# Side-chain changes in a nanobody against a DUF4143 domain-containing protein

Target, a bacterial DUF4143 domain-containing protein: MGASWEGFATQQVVAAIEARADECHFWATHAGAELDLLVVRGNRRRGFEIERTESPKTTKSMHIALEDLELDSLDVVHAGQHTFPLSERIRAVAISDITSALDPLG

Starting nanobody, numbered sequentially along the chain: EVQLVESGGGVVQPGGSLRLSCAASGFTFSSYPMYWYRQAAGIERELIASISRNGFALYVDSVKGRFTISRDNSENTMYLQMNSLRAEDTGLYYCARAKGRLVPLFPKPGEYAYYWGQGTLVTVSS

Structure prediction before any mutation:
């Protein structure tokens, strides 16, 4: 299978936050918690999940990532139409909203 | 046990194309980023491309626009399509998976331990 929707979405996120290649990380635990993209610059830590769904939901893996990686925030990029909060530090971000919803890390 | 097996190497003329494959077993392939490295004679292995578990790819400048990394998670296989090959692309090509849980998609040389395949030889000669 060639380029994927998830791969495209990840590329758009990296471009929008102006992340450098060496700031992008993958994270997974032996127990099965995982995060598609962690971007680290200095003490700023931002998590991204990429899901081809129109009905994003919070998961235990997201909460584990928030705590264990000490994330400032976690954005769930999805295929639906709207950007909205899922919980206190977790936001659903429509793929069409990436450039307006995501700011460069600074 | 983690196993990586490269294939698809061969002899081609400058300007030619090759497609390398990396068959993976012994781990959950779809959960890990994967890497292509190459090694010319007398030189340390160099990273040439990486791909995240969901298909986001990064390349060193010397191969951008000529090489395409891809993966098929349902077949546990990573690929490297190499076009417009040059003599300086000659070398032993390795696929790799890093040995850590928090791993950059574009690691600096020597910073991480890897599982390696045996390599597949690419020779570009006129």

Nothing was measured; all structures and outcomes here are computed predictions.

## Serine in place of Asn54

The first candidate changed Asn54 in the binder's CDR2, which touched target Glu6 and hydrogen-bonded with Ser4, Gly7 and Thr10. Serine was predicted to be unfavorable, so the starting sequence remained the working design. No reliable complex emerged, perhaps because serine was too short to fill the site.

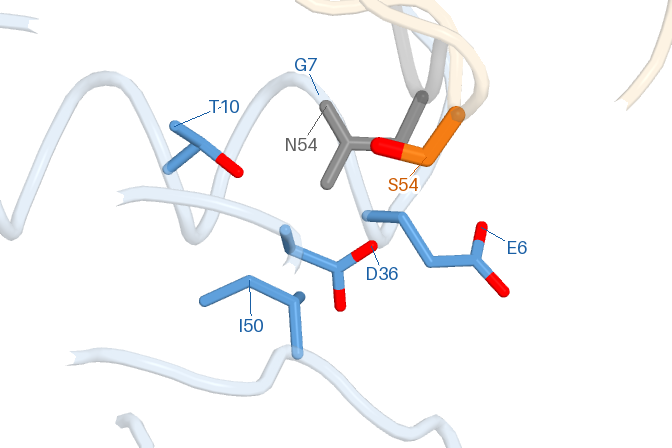
Serine (orange) in place of Asn54 (gray), with target Glu6, Gly7 and Thr10 in blue. Throughout, dashed lines are the polar contacts of just the one model drawn; the description keeps to bonds found in a majority of the models.

## Serine in place of Val103

Val103 in CDR3 paired backbone to backbone with target Phe26. Serine on the binder brought predicted binding down against the working design and left the docking uncertain. Valine favors an extended backbone, so it may have held the loop in shape for that pairing.

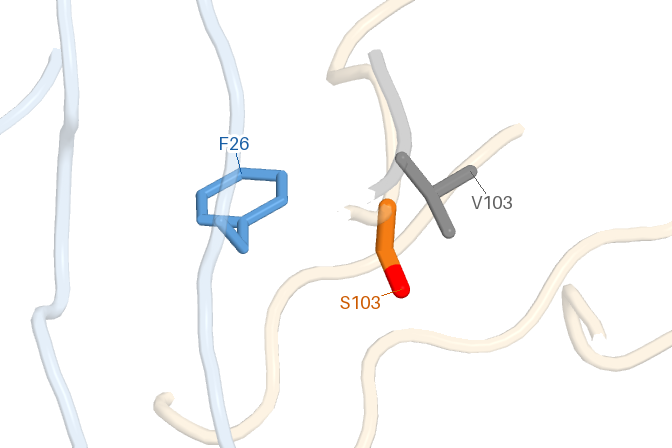
Serine in place of Val103, beside target Phe26.

## Methionine in place of Pro33

Pro33 in CDR1 rested against target Phe26. With methionine in place, modelled binding was weaker than for the working design. The binder could not be placed reliably; a long, flexible chain was probably a poor substitute for the compact ring.

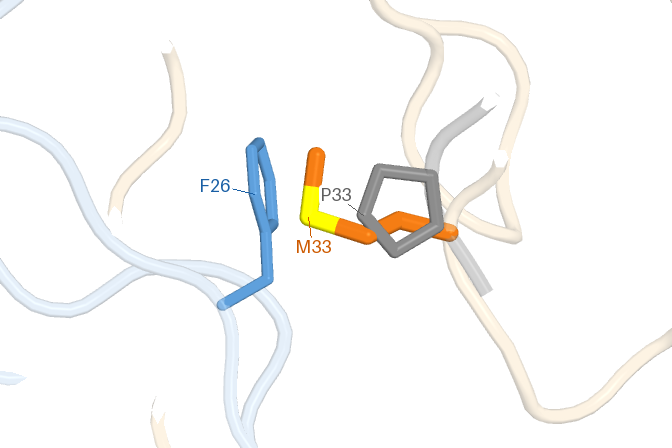
Methionine in place of Pro33, beside target Phe26.

## Serine in place of Pro104

Pro104 in CDR3 lay against target His25. The predicted interface with serine was far better, and this candidate became the working design.

Ser104 only grazed target Asp22, Cys24 and His25, but binder Val103 gained a contact with target Phe26. Removing proline's constraint may have let the loop settle along the target strand.

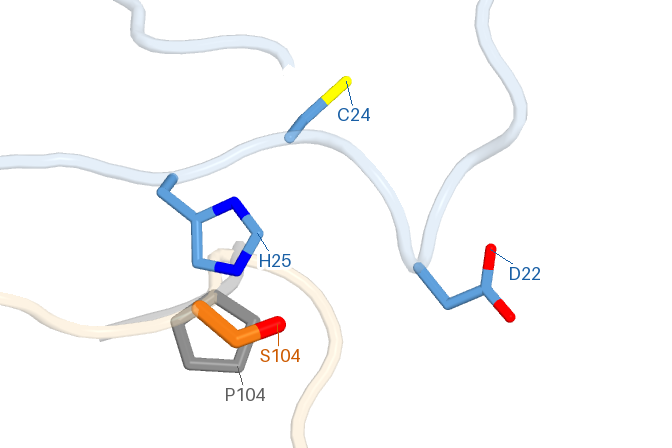
Serine in place of Pro104, with target Asp22, Cys24 and His25.

## Tyrosine in place of Asn54

Binder Asn54 still touched target Ser4, Glu6, Gly7 and Thr10. Introducing tyrosine was predicted to weaken binding greatly. It kept Glu6 and Gly7 and reached target Asp36, but the Ser4 and Thr10 hydrogen bonds went, as did binder Arg53's packing against target Glu34. The large ring probably disturbed its neighbor.

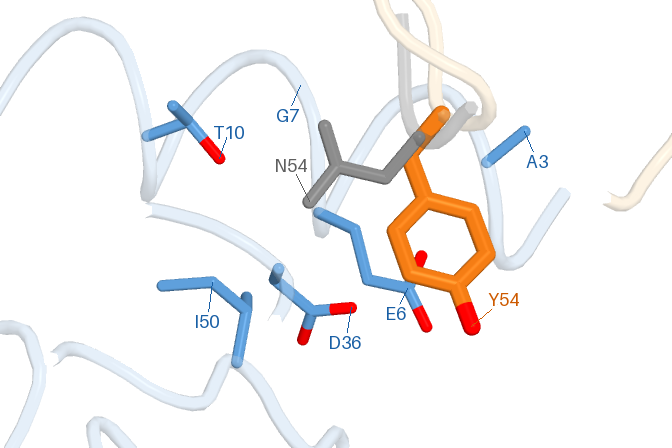
Tyrosine in place of Asn54, with target Glu6, Gly7, Thr10 and Asp36.

## Isoleucine in place of Phe106

Phe106 in CDR3 covered target Ala21. The isoleucine candidate was expected to bind far less avidly than the working design.

The Ala21 contact survived, but others shifted. Binder Arg53, Arg101 and Leu105 lost packing against target Phe26, Ala28 and His25, respectively. Binder Tyr32 now met Ala28, while binder Ser52 and Phe56 met Phe26. The aromatic ring may have helped seat the whole binder.

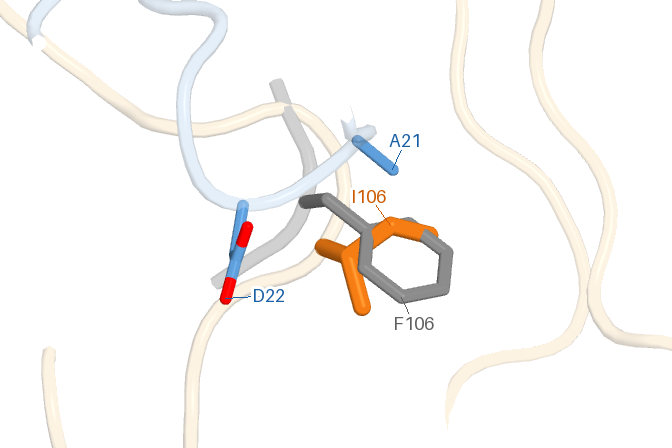
Isoleucine in place of Phe106, with target Ala21 and Asp22.

## Asparagine in place of Pro33

This change put a polar amide where binder Pro33 met target Phe26. The prediction was strongly unfavorable. Asn33 still touched Phe26 and binder Leu102 reached target Leu38, but binder Val103 and Leu105 lost their packing against target Phe26 and His25. Proline's rigidity may have supported the fit of CDR3.

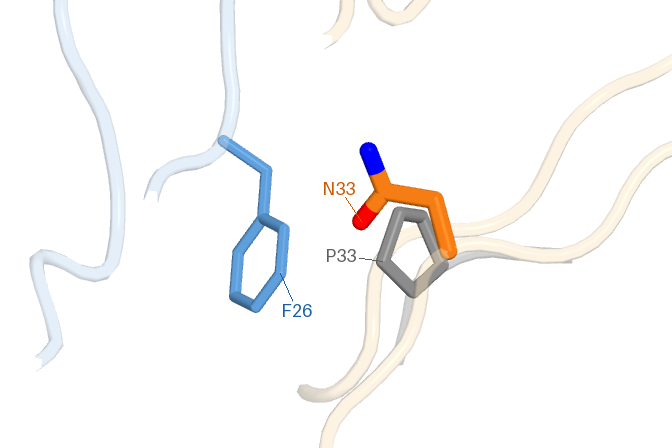
Asparagine in place of Pro33, beside target Phe26.

## Tyrosine in place of Arg53

Arg53 in CDR2 lay against target Phe26 and Glu34 and formed salt bridges with Glu34 and Asp36. Tyrosine sent predicted binding sharply down from the working design, with no dependable docking. A neutral ring cannot form salt bridges, which likely explained the drop.

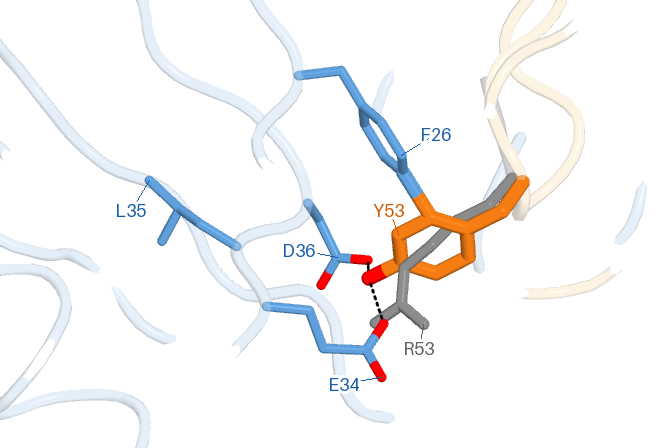
Tyrosine in place of Arg53, with target Phe26, Glu34 and Asp36.

## Aspartate in place of Ser104

Binder Ser104 lightly brushed target Asp22, Cys24 and His25. With aspartate there, computed binding was far weaker than for the working design, and the arrangement became uncertain. Repulsion from Asp22 was a plausible cause, since charge acts even without close packing.

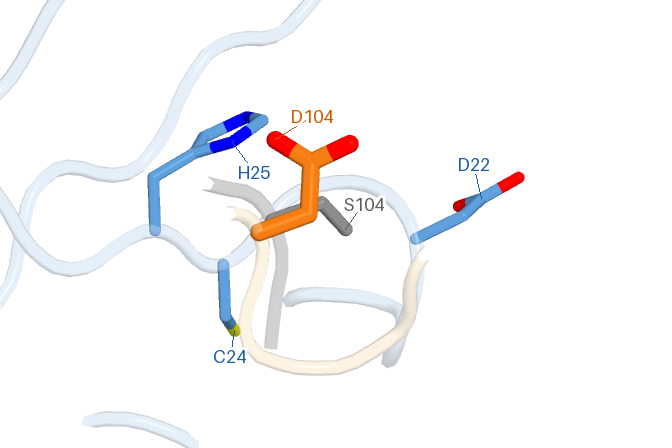
Aspartate in place of Ser104, with target Asp22, Cys24 and His25.

## Histidine in place of Leu105

Leu105 in CDR3 touched target Cys24 and His25 and shared a backbone hydrogen bond with Cys24. The modelled interface with histidine was far worse than the working design's. Histidine kept all those contacts and added target Phe26, so the contacts did not explain the loss.

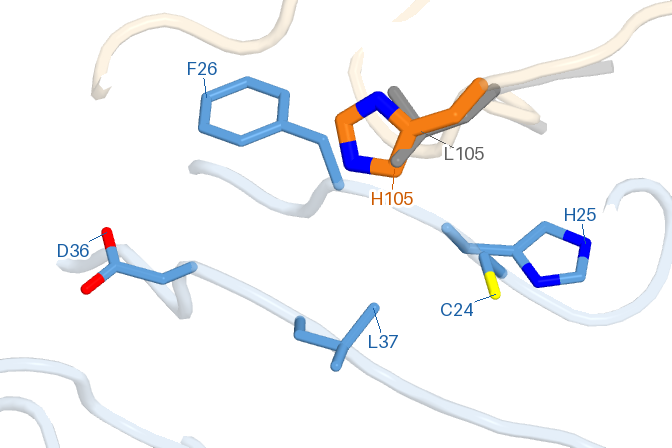
Histidine in place of Leu105, with target Cys24, His25 and Phe26.

## Methionine in place of Arg53

This change kept a long side chain where binder Arg53 met target Phe26, but removed the charge facing Glu34 and Asp36. Introducing it was expected to weaken binding severely. No convincing complex formed, suggesting that length could not replace the salt bridges.

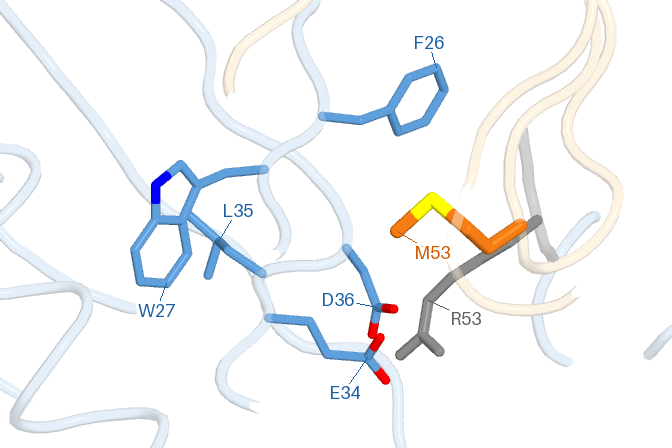
Methionine in place of Arg53, with target Phe26, Glu34 and Asp36.

## Tyrosine in place of Gly55

Gly55 in CDR2 made only glancing contact with target Gly7. The tyrosine candidate was predicted to bind about as well as the working design and was not kept. Tyr55 leaned against target Ser4 while binder Asn54 lost its hydrogen bond there, possibly an even trade.

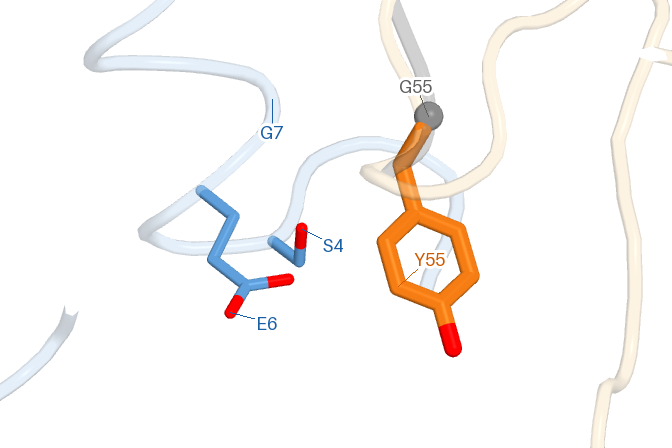
Tyrosine in place of Gly55, with target Ser4, Glu6 and Gly7.

## Valine in place of Leu102

Leu102 in CDR3 sat against target Trp27. Valine was computed to be unfavorable. It touched both Trp27 and target His25, so no lost contact explained this, although its shorter, beta-branched shape may have fitted less snugly.

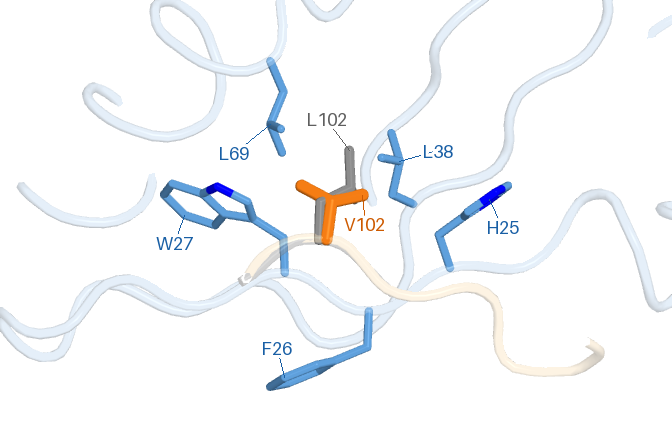
Valine in place of Leu102, with target His25 and Trp27.

## Lysine in place of Leu102

This candidate put a positive charge where binder Leu102 met target Trp27. Predicted binding fell far below the working design's. Lysine kept Trp27 and reached target Leu38, but came close to target Arg45. Like-charge repulsion beside a hydrophobic patch was the likely cost.

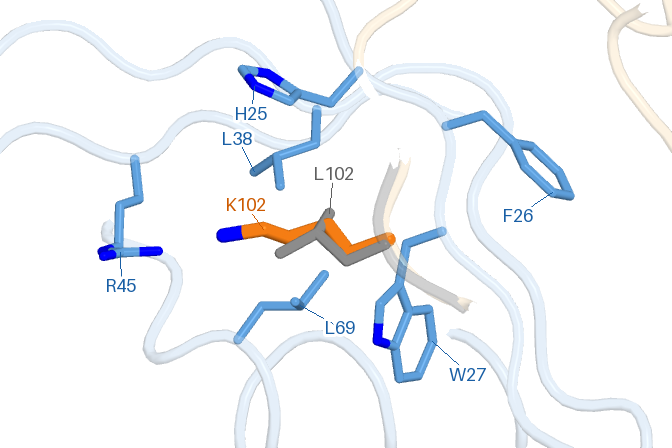
Lysine in place of Leu102, with target Trp27, Leu38 and Arg45.

## Leucine in place of Tyr112

Tyr112 in CDR3 had no consistent contact with the target. With leucine in place, predicted binding was stronger, and the change joined Ser104 in the working design.

Leu112 made no lasting contact either, and binder Arg101 lost its packing against target Thr29. The contacts did not explain the gain; an indirect effect on loop shape was possible.

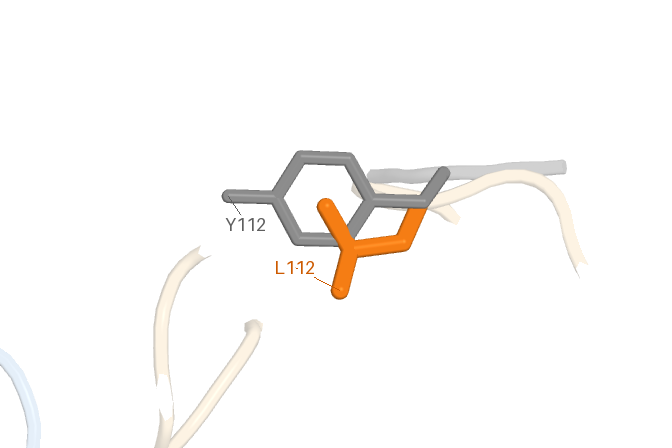
Leucine in place of Tyr112, with no target residue near enough to draw.

## Phenylalanine in place of Pro33

This change offered target Phe26 an aromatic partner instead of the binder's proline. The predicted interface was far worse than the working design's, and the binder had no settled position. The site probably lacked room for the larger ring.

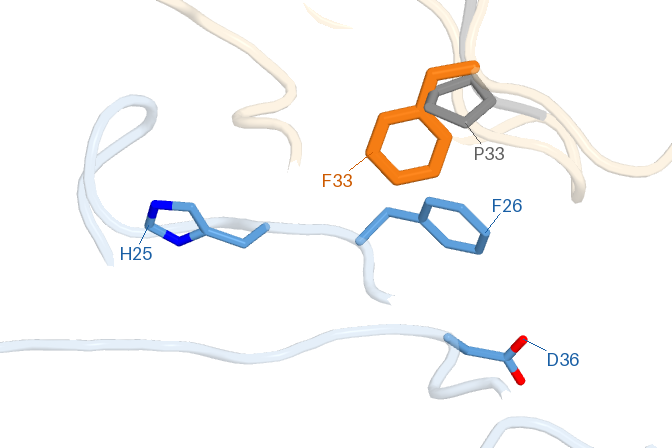
Phenylalanine in place of Pro33, with target His25, Phe26 and Asp36.

## Leucine in place of Asn54

Here a similarly sized nonpolar residue replaced binder Asn54, which contacted target Ser4, Glu6, Gly7 and Thr10. Binding was predicted to stay about the same, and asparagine was retained.

Leucine lost the Ser4 and Thr10 hydrogen bonds, kept Glu6 and Gly7, and added target Asp36 and Ile50. Taken with serine and tyrosine, this suggested that size mattered more than polarity.

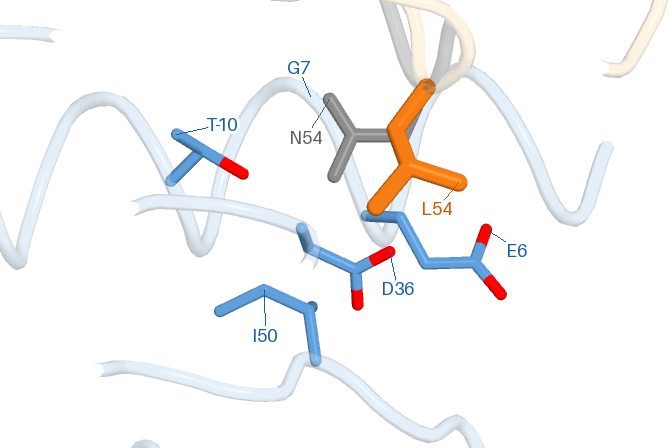
Leucine in place of Asn54, with target Glu6, Gly7, Thr10, Asp36 and Ile50.

## Valine in place of Leu102, alongside Leu112

In the updated working design, binder Leu102 touched both target His25 and Trp27. The valine candidate was expected to bind far less avidly. Both contacts persisted, again leaving the loss unexplained, though the repeat pointed to a preference for leucine's shape.

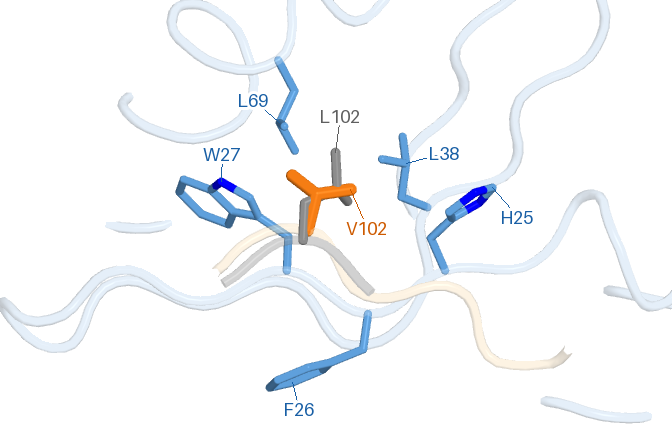
Valine in place of Leu102, with target His25, Trp27 and Leu38.

## Leucine in place of Arg53

This candidate put a branched hydrocarbon where binder Arg53 met target Phe26, Glu34 and Asp36. The modelled effect was strongly unfavorable, with no trustworthy docking. As with tyrosine and methionine, the missing positive charge was the likeliest reason.

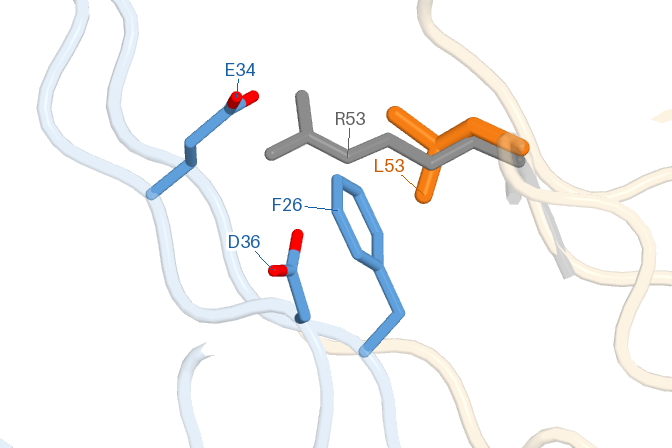
Leucine in place of Arg53, with target Phe26, Glu34 and Asp36.

## The resulting design and what the target wants

The best design carried serine in place of Pro104 and leucine in place of Tyr112. It was predicted to bind far better than the start, through a confidently modelled interface.

Final nanobody: EVQLVESGGGVVQPGGSLRLSCAASGFTFSSYPMYWYRQAAGIERELIASISRNGFALYVDSVKGRFTISRDNSENTMYLQMNSLRAEDTGLYYCARAKGRLVSLFPKPGELAYYWGQGTLVTVSS

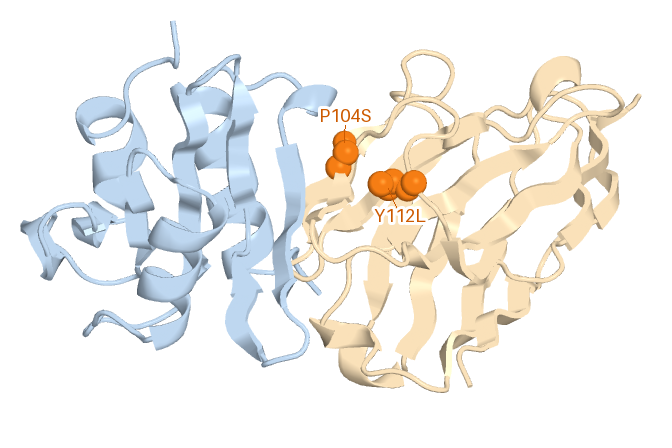
The final complex, with the target pale blue, the binder pale orange and the changed side chains as orange spheres.

The predictions favored a CDR3 running along the target strand, with binder Arg101, Val103 and Leu105 pairing their backbones with target Ala28, Phe26 and Cys24. Within that loop they preferred hydrophobic Leu102, Val103, Leu105 and Phe106, a small neutral serine at 104, and leucine at 112, away from the interface.

Elsewhere on the binder they favored compact Pro33 against target Phe26, positive Arg53 facing target Glu34 and Asp36, and a medium-sized asparagine or leucine at 54. Position 55 tolerated tyrosine. Binder Phe56 covered target Thr10, Gln11 and Val14, and binder Leu58 met target Ala21, but neither was varied.

By these predictions, the main things to avoid were a neutral residue at 53, replacements for Pro33, negative charge near target Asp22 and positive charge near target Arg45. Even conservative hydrophobic swaps at 102 and 106 were disfavored, so keeping a contact was no guarantee of keeping the fit.